The surface in question, on a DUF6916 domain-containing protein from Rhodospirillales, is a patch of largely hydrophobic β-strand bordered by loops. An 84-residue minibinder covers it with an N-terminal loop and two helices. All the structures and binding effects described here are predicted by computation, and none has been measured.

Target sequence: MQRVEYTYFAPFVNSTFTAHHADIDVEMDLIQVAKRNLKRNVHLRENPFTLVFRSALKVILPQGMYRMATTGFEPQMIFITAVGADADGIIYHAVFD

Starting binder: QEFYLPGFTMEQLRQLRREIRAYEEDARKGLRELERMLRRRGISGEERANALQIISDIEAHRDHQREVLEAVERRMRELEEEAQ

The binder's loop runs along target V83, G84 and A85. Helix 1 passes target I60, Q63 and F79, and helix 2 lies over target H93, V95 and D97. Each trial makes several substitutions in the current lead, initially the starting binder, and is judged against it.

Trial 1 is E2P/F3Y/L16P/Y23T. In the loop, E2 grazes target H93 and F3 rests on target V83 and H93; in helix 1, L16 meets target A82 and Y23 meets target F79. With these substitutions, the binder's hold is predicted to loosen greatly. No reliable complex emerges, and the lead stays. Proline within a helix removes a backbone hydrogen bond, making L16P a plausible suspect.

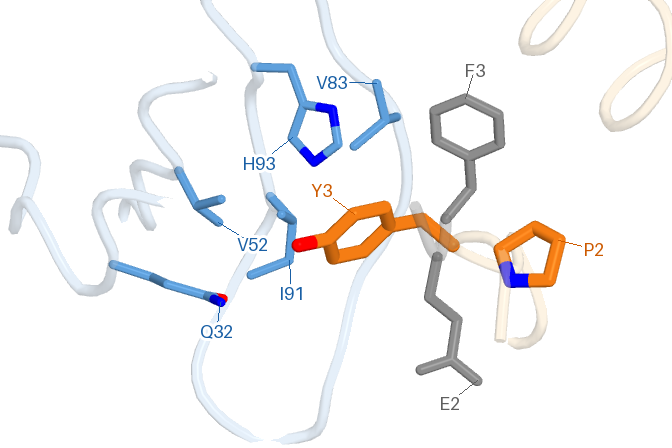
F3Y and E2P near target V83, I91 and H93, with old side chains gray, new ones orange and target residues blue. Each close-up shows one of several predicted models, with close polar atoms joined by dashes; the text follows the consensus of the predictions, so the two can differ.

Trial 2 is Y4N/L5F/N50G/D63E. Y4 pairs its backbone with target V83 and A85 and leans on target G84, A85 and I91, while L5 brushes target V83 and G84. The other two sites, in helix 2, have no lasting contact. The model estimates essentially unchanged binding, so the lead stays. N4 keeps the bond to target A85, F5 covers target V83 and G84, and P6 reaches target A85. Binder F8, Q15 and L16 lose contacts, perhaps offsetting the gains.

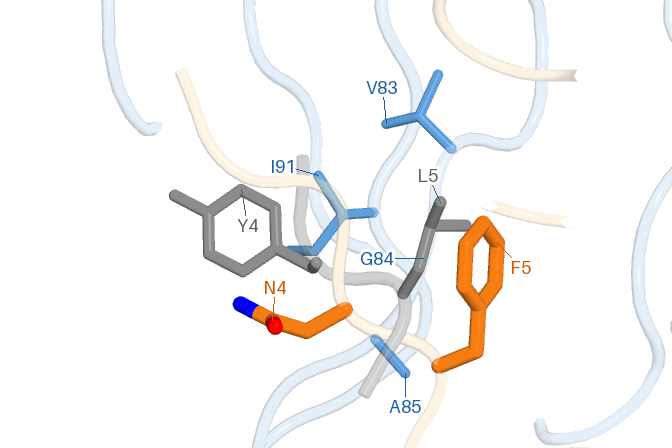
Y4N and L5F beside target V83, G84, A85 and I91.

Trial 3, Q53D/R74A, alters two helix 2 residues, neither in regular contact with the target. Given this pair, the model expects improved binding, and the variant becomes the current lead. Neither new residue makes a steady contact either, so the contacts do not explain the gain. Extra negative charge near target R3 is one possibility.

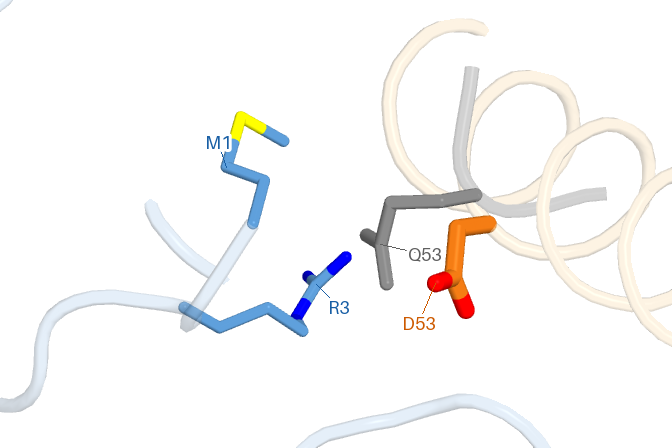
Q53D with target M1 and R3.

Trial 4 is Y4W/Q12I/L16N/L52E. Y4 pairs with the target strand, Q12 touches target I60, L16 lies by target A82, and L52 in helix 2 has no fixed partner. Binding drops sharply, per the model, which cannot place the variant with confidence. The lead stays. Tryptophan may fit the strand poorly, and asparagine is a weak helix former, but the effects cannot be separated.

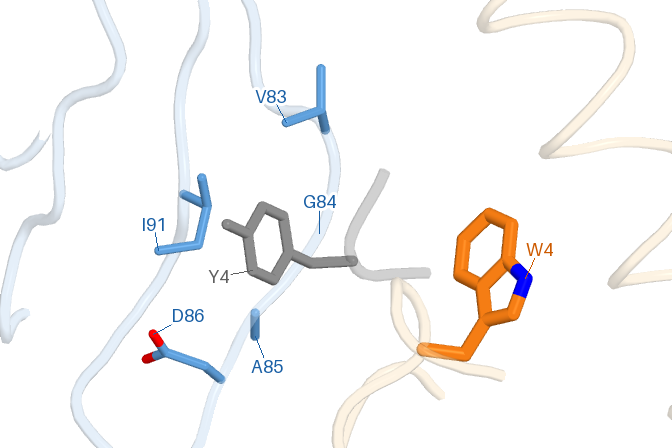
Y4W, overlaid on the earlier pose, beside target V83 to D86 and I91.

Trial 5 is F8I/I20V/D57V/H64K. Loop residue F8 nestles among target I60, G84, A85 and I90, and I20 skims target Q63. In helix 2, D57 forms a salt bridge with target R3, and H64 hydrogen-bonds to target H93 while resting on it and V95. Once these are replaced, the predicted hold is far looser, with no dependable pose, and the lead stays. Giving up two rings and a charge pair together may remove too much support.

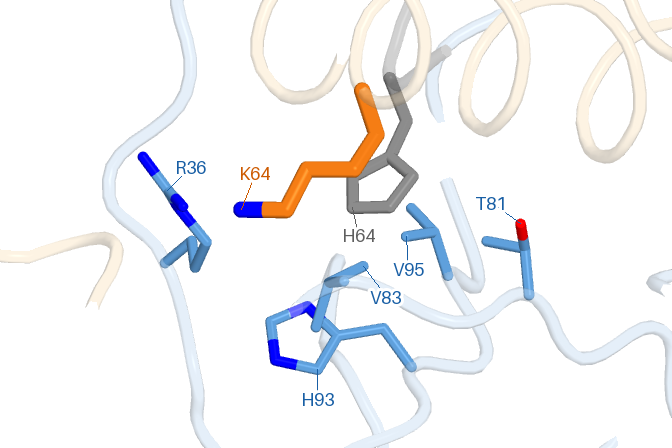
H64K among target T81, V83, H93 and V95.

Trial 6 is Y4N/L5F/Q12D/I54A. Y4 and L5 lie along the target strand as before, Q12 touches target I60, and I54 in helix 2 has no settled contact. The model estimates that this set strengthens binding, and it becomes the current lead. N4, F5 and P6 behave as in trial 2, and D12 still meets target I60. Binder E19 gains target P62 and S56 hydrogen-bonds to target D97, while Q1 and F3 leave target H93 and F8 leaves target A85. A flat phenyl ring should suit target G84, which has no side chain to obstruct it. Yet the same loop pair brought no predicted gain in trial 2, so the accompanying changes probably matter.

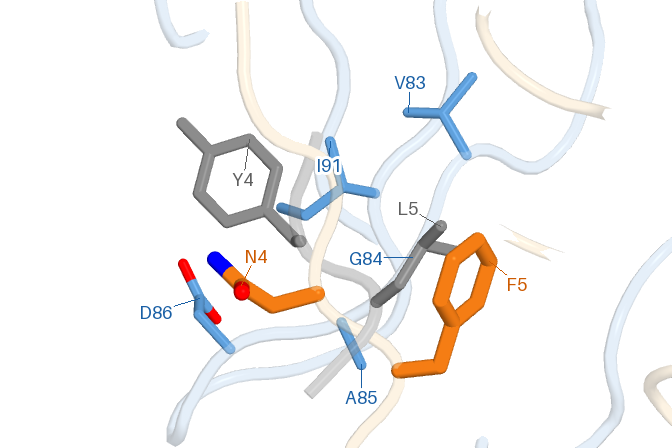
Y4N and L5F along target V83 to D86 and I91.

Trial 7 is R14K/L16H/Y23F/D57S. R14 in helix 1 has no regular partner, L16 only grazes target A82, Y23 rests on target F79, and D57 now just brushes target D97. For this variant the model expects improved binding, and all four substitutions are carried forward. H16 hydrogen-bonds to the backbone of target A82, F23 stays on target F79, S57 reaches target M1, and F3 regains target H93. The gain may come from satisfying an exposed backbone group and from removing an acid beside the acidic target D97.

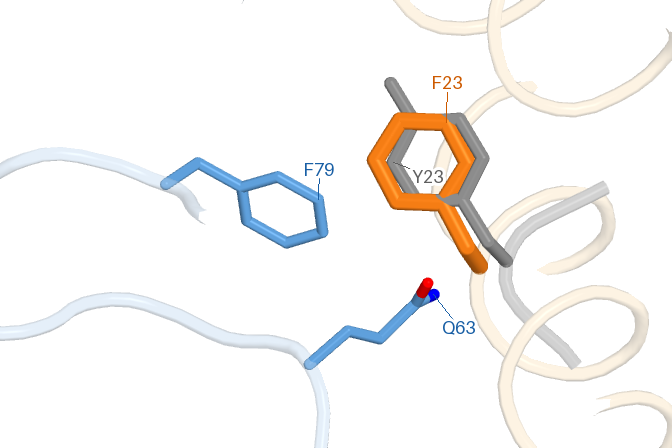
Y23F beside target Q63 and F79.

Trial 8 is F3W/E19R/Q65W/V68M. F3 covers target V83 and H93, and E19 lies against target P62 and Q63, hydrogen-bonding to the latter. In helix 2, Q65 hydrogen-bonds to target Q63 and T81, and V68 skims target A82 and V83. Modelled binding falls steeply, and the lead stays. The binder settles differently: R19 bonds to the backbone of target I60 and D26 finds target Q63, but W3 keeps only target V83 and W65 has no stable partner. Binder N4, S56 and H64 lose their hydrogen bonds, suggesting that the added bulk pushes distant contacts out of register.

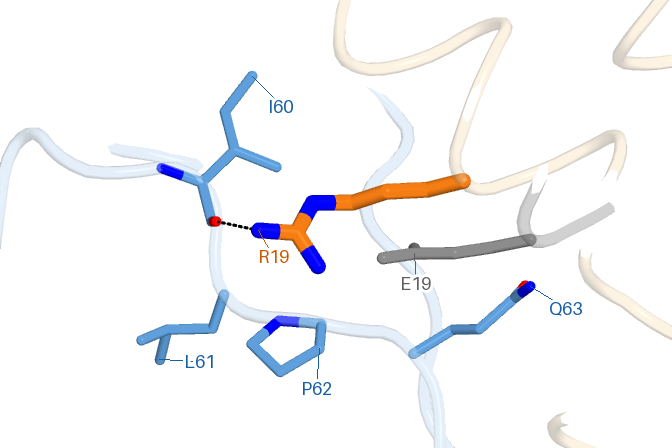
E19R beside target I60, L61, P62 and Q63.

Trial 9 is F5Q/I20S/F23E/V68Y. F5 covers target V83 and G84, F23 meets target F79, and I20 and V68 make only glancing contacts. With these changes the hold is expected to weaken severely. No convincing complex forms, and the lead stays. Polar side chains replace both rings, probably leaving hydrophobic target surface poorly covered.

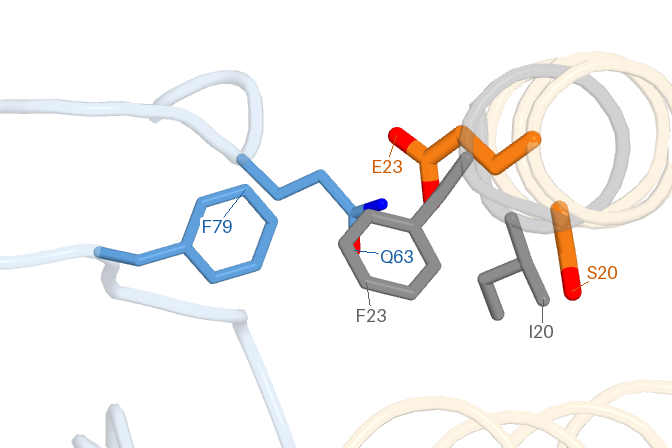
F23E and I20S, overlaid on the earlier pose, near target Q63 and F79.

Trial 10 is Q1F/F3L/L52E/S57N. Q1 brushes target H93, F3 sits on target V83 and H93, L52 lacks a consistent partner, and S57 touches target M1. The model estimates diminished binding, and the lead stays. F1 spreads over target V83, I91 and H93, but L3 retains only target V83, and N57 trades target M1 for a faint touch on D97. A ring at the mobile chain end may not repay those losses.

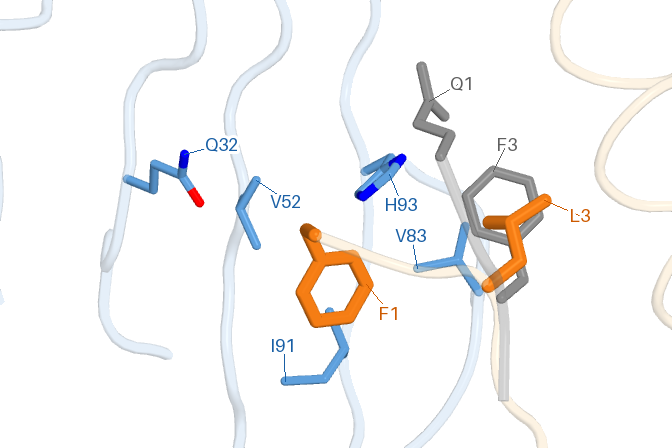
Q1F and F3L near target V83, I91 and H93, with the old binder overlaid on the new pose.

Trial 11 is F5W/S56N/H61L/V68F. F5 lies on target V83 and G84, S56 bonds to target D97, and V68 skims target A82 and V83. H61, in helix 2, sits against target F79 and V95 and bonds to the V95 backbone. Given these substitutions, the model expects much poorer binding and finds no trustworthy pose. The lead stays. Leucine cannot make histidine's hydrogen bond, and the larger rings may crowd the strand.

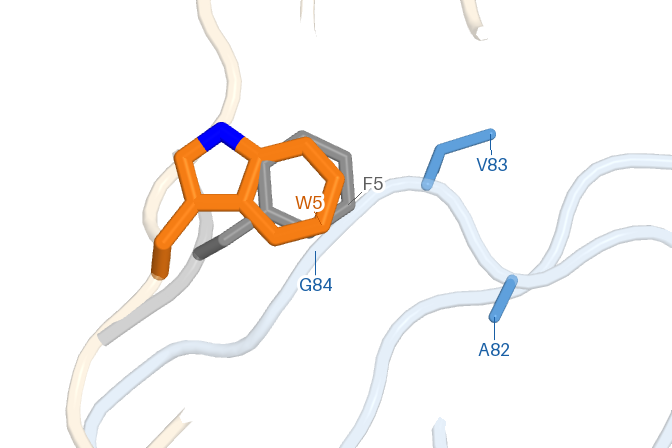
F5W, overlaid on the earlier pose, beside target A82, V83 and G84.

Trial 12 is D12H/E19Y/A60L/H64R. D12 touches target I60, E19 engages target P62 and Q63, A60 in helix 2 abuts target D97, and H64 holds target H93 and V95. Binding holds about steady, per the model, and the lead stays. The binder repositions. H12 bonds to the backbone of target K58, Y19 lies along target I60 to P62, and R64 forms a salt bridge with target D97, which L60 leaves. Binder P6 replaces N4 in pairing with target A85, and F3 and F5 each lose a contact. The new interactions seem roughly to balance the old.

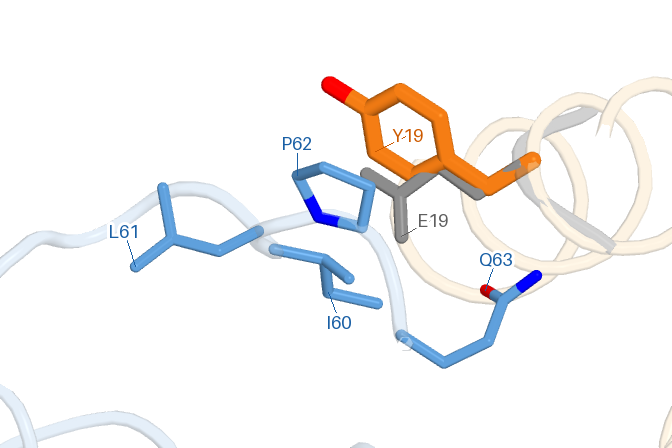
E19Y along target I60 to Q63, with the old binder overlaid on the new pose.

Trial 13 is F5D/E19Q/I20Q/A60E. F5 covers target V83 and G84, E19 bonds to target Q63, I20 grazes that residue, and A60 abuts target D97. With this set in place, the computed hold is far weaker and the placement uncertain. The lead stays. Likely liabilities are one acid over hydrophobic strand and another facing target D97.

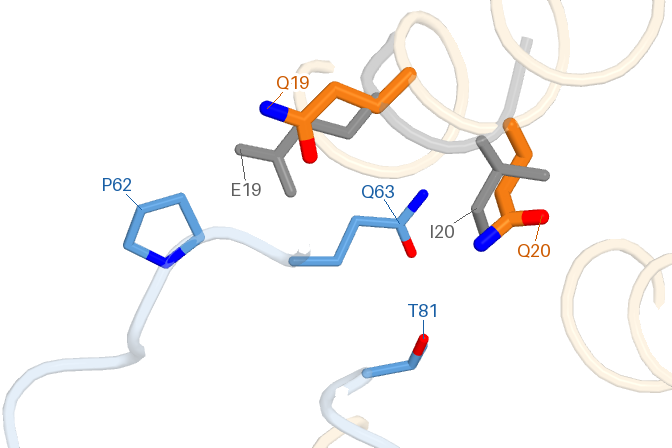
E19Q and I20Q, overlaid on the earlier pose, near target P62, Q63 and T81.

Trial 14 is F5K/F8M/A60R/Q65E. F5 and F8 share target G84 and touch target V83 and I60 respectively; A60 adjoins target D97, and Q65 bridges target Q63 and T81. The model estimates a large loss of binding, with no secure pose, and the lead stays. Arginine could in principle pair with target D97, but two loop rings are gone, and glutamate cannot donate hydrogen bonds as glutamine does.

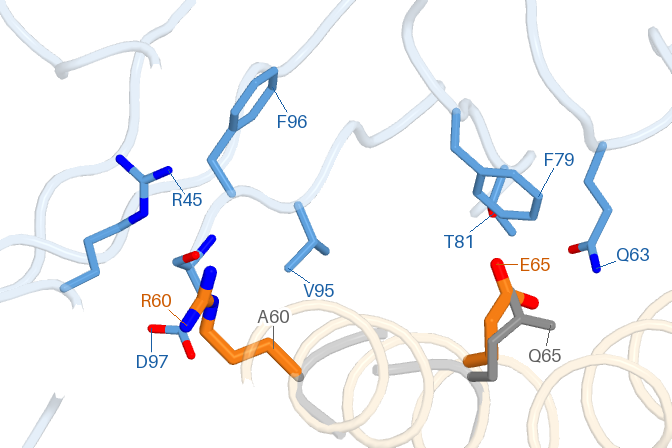
Q65E and A60R, overlaid on the earlier pose, near target Q63, T81, V95 and D97.

Trial 15 is N4W/F5I/P6R/A60Q. N4 pairs with the backbone of target A85, F5 covers target V83 and G84, P6 rests on target A85, and A60 meets target D97. Here the model expects greatly diminished binding and cannot settle on a complex. The lead stays. Losing proline's rigidity while changing both preceding residues may undo the loop's fit.

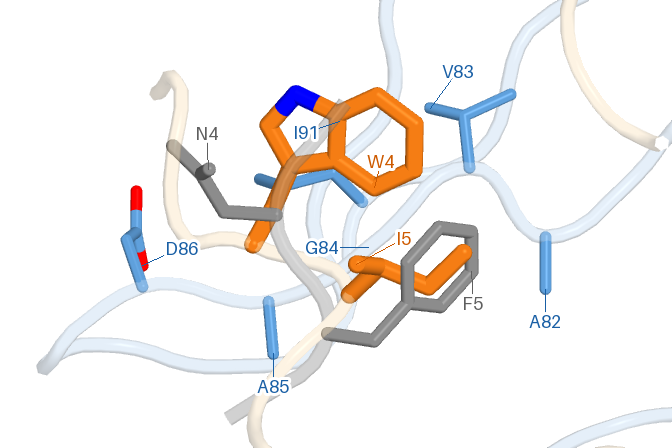
N4W and F5I, overlaid on the earlier pose, along target A82 to D86 and I91.

Trial 16 is F3L/N4F/S56Q/H64Q. F3 and H64 both touch target H93, N4 pairs with target A85, and S56 bonds to target D97. Predicted binding drops heavily, and the lead stays. L3 keeps only target V83 and Q64 only target V95, while F4 pairs with target V83 instead of A85. The hydrogen bonds from binder positions 56 and 61 also vanish. Releasing target H93 from both sides plausibly contributes.

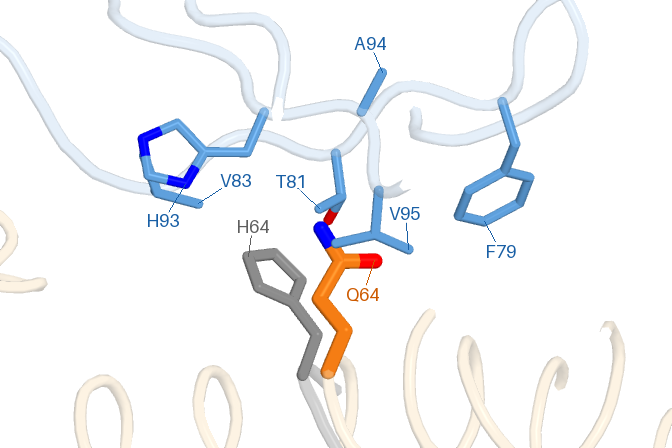
H64Q among target T81, V83, H93 and V95.

Trial 17 is F5V/P6V/F8Y/L52V. The three loop residues together cover target I60 and V83 to A85, while L52 has no enduring contact. With these substitutions, the hold is predicted to slacken drastically, leaving no credible pose. The lead stays. Although the changes are largely hydrophobic, valine lacks phenylalanine's broad face and tyrosine adds a hydroxyl, so shape probably matters here.

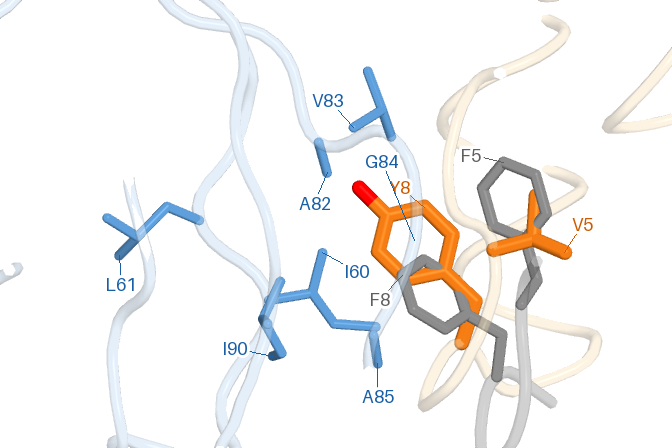
F8Y and F5V, overlaid on the earlier pose, near target I60, V83, G84 and A85.

Trial 18 is F23L/D53W/S56L/Q65H. F23 meets target F79, D53 by now forms a salt bridge with target R3, S56 bonds to target D97, and Q65 to target Q63 and T81. The model estimates far weaker binding, without a well-defined complex, and the lead stays. Tryptophan and leucine can supply neither the charge pair nor the hydroxyl, a likely cost at this polar edge.

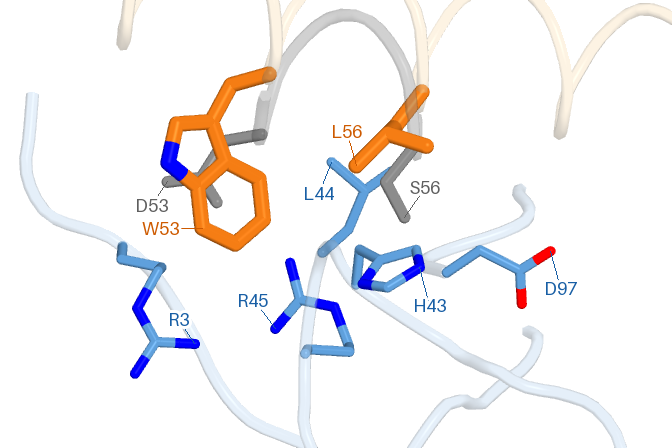
D53W and S56L, overlaid on the earlier pose, near target R3, L44, R45 and D97.

The best design overall is that of trial 7, which combines Q53D/R74A, Y4N/L5F/Q12D/I54A and R14K/L16H/Y23F/D57S. Its interface is modelled with confidence, and its predicted binding is far better than the starting binder's.

Final binder: QEFNFPGFTMEDLKQHRREIRAFEEDARKGLRELERMLRRRGISGEERANALDAISSIEAHRDHQREVLEAVEARMRELEEEAQ

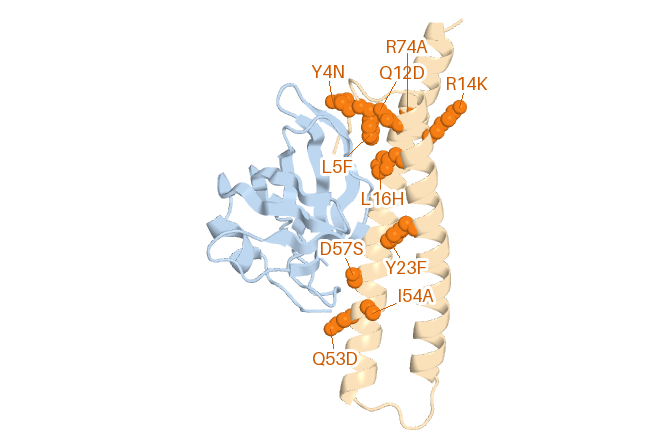
The final complex, with the target pale blue, the binder pale orange and side chains that differ from the start as orange spheres.

No substitution was tested alone, so the lessons apply to combinations. Along target I60, V83 to A85 and H93, the predictions favor a loop with phenylalanines at binder positions 3, 5 and 8, proline at 6, and backbone pairing with target A85. In helix 1, they favor histidine at 16 for the target A82 backbone, glutamate at 19 beside target P62 and Q63, and an aromatic ring at 23 against target F79. In helix 2, they favor histidines at 61 and 64 over target V95 and H93, and glutamine at 65 between target Q63 and T81. The polar edge suits aspartate at 53 for target R3, and small residues at 56, 57 and 60 near target D97 and M1. Positions 12, 19, 60 and 64 admit at least one alternative set with similar predicted binding.

The predictions argue against polar or charged residues in place of the interface phenylalanines, proline within helix 1, extra bulk at binder positions 56 and 68, and replacing the glutamine at 65. What they favor overall is flat rings on the target's hydrophobic strands, surrounded by well-matched hydrogen bonds.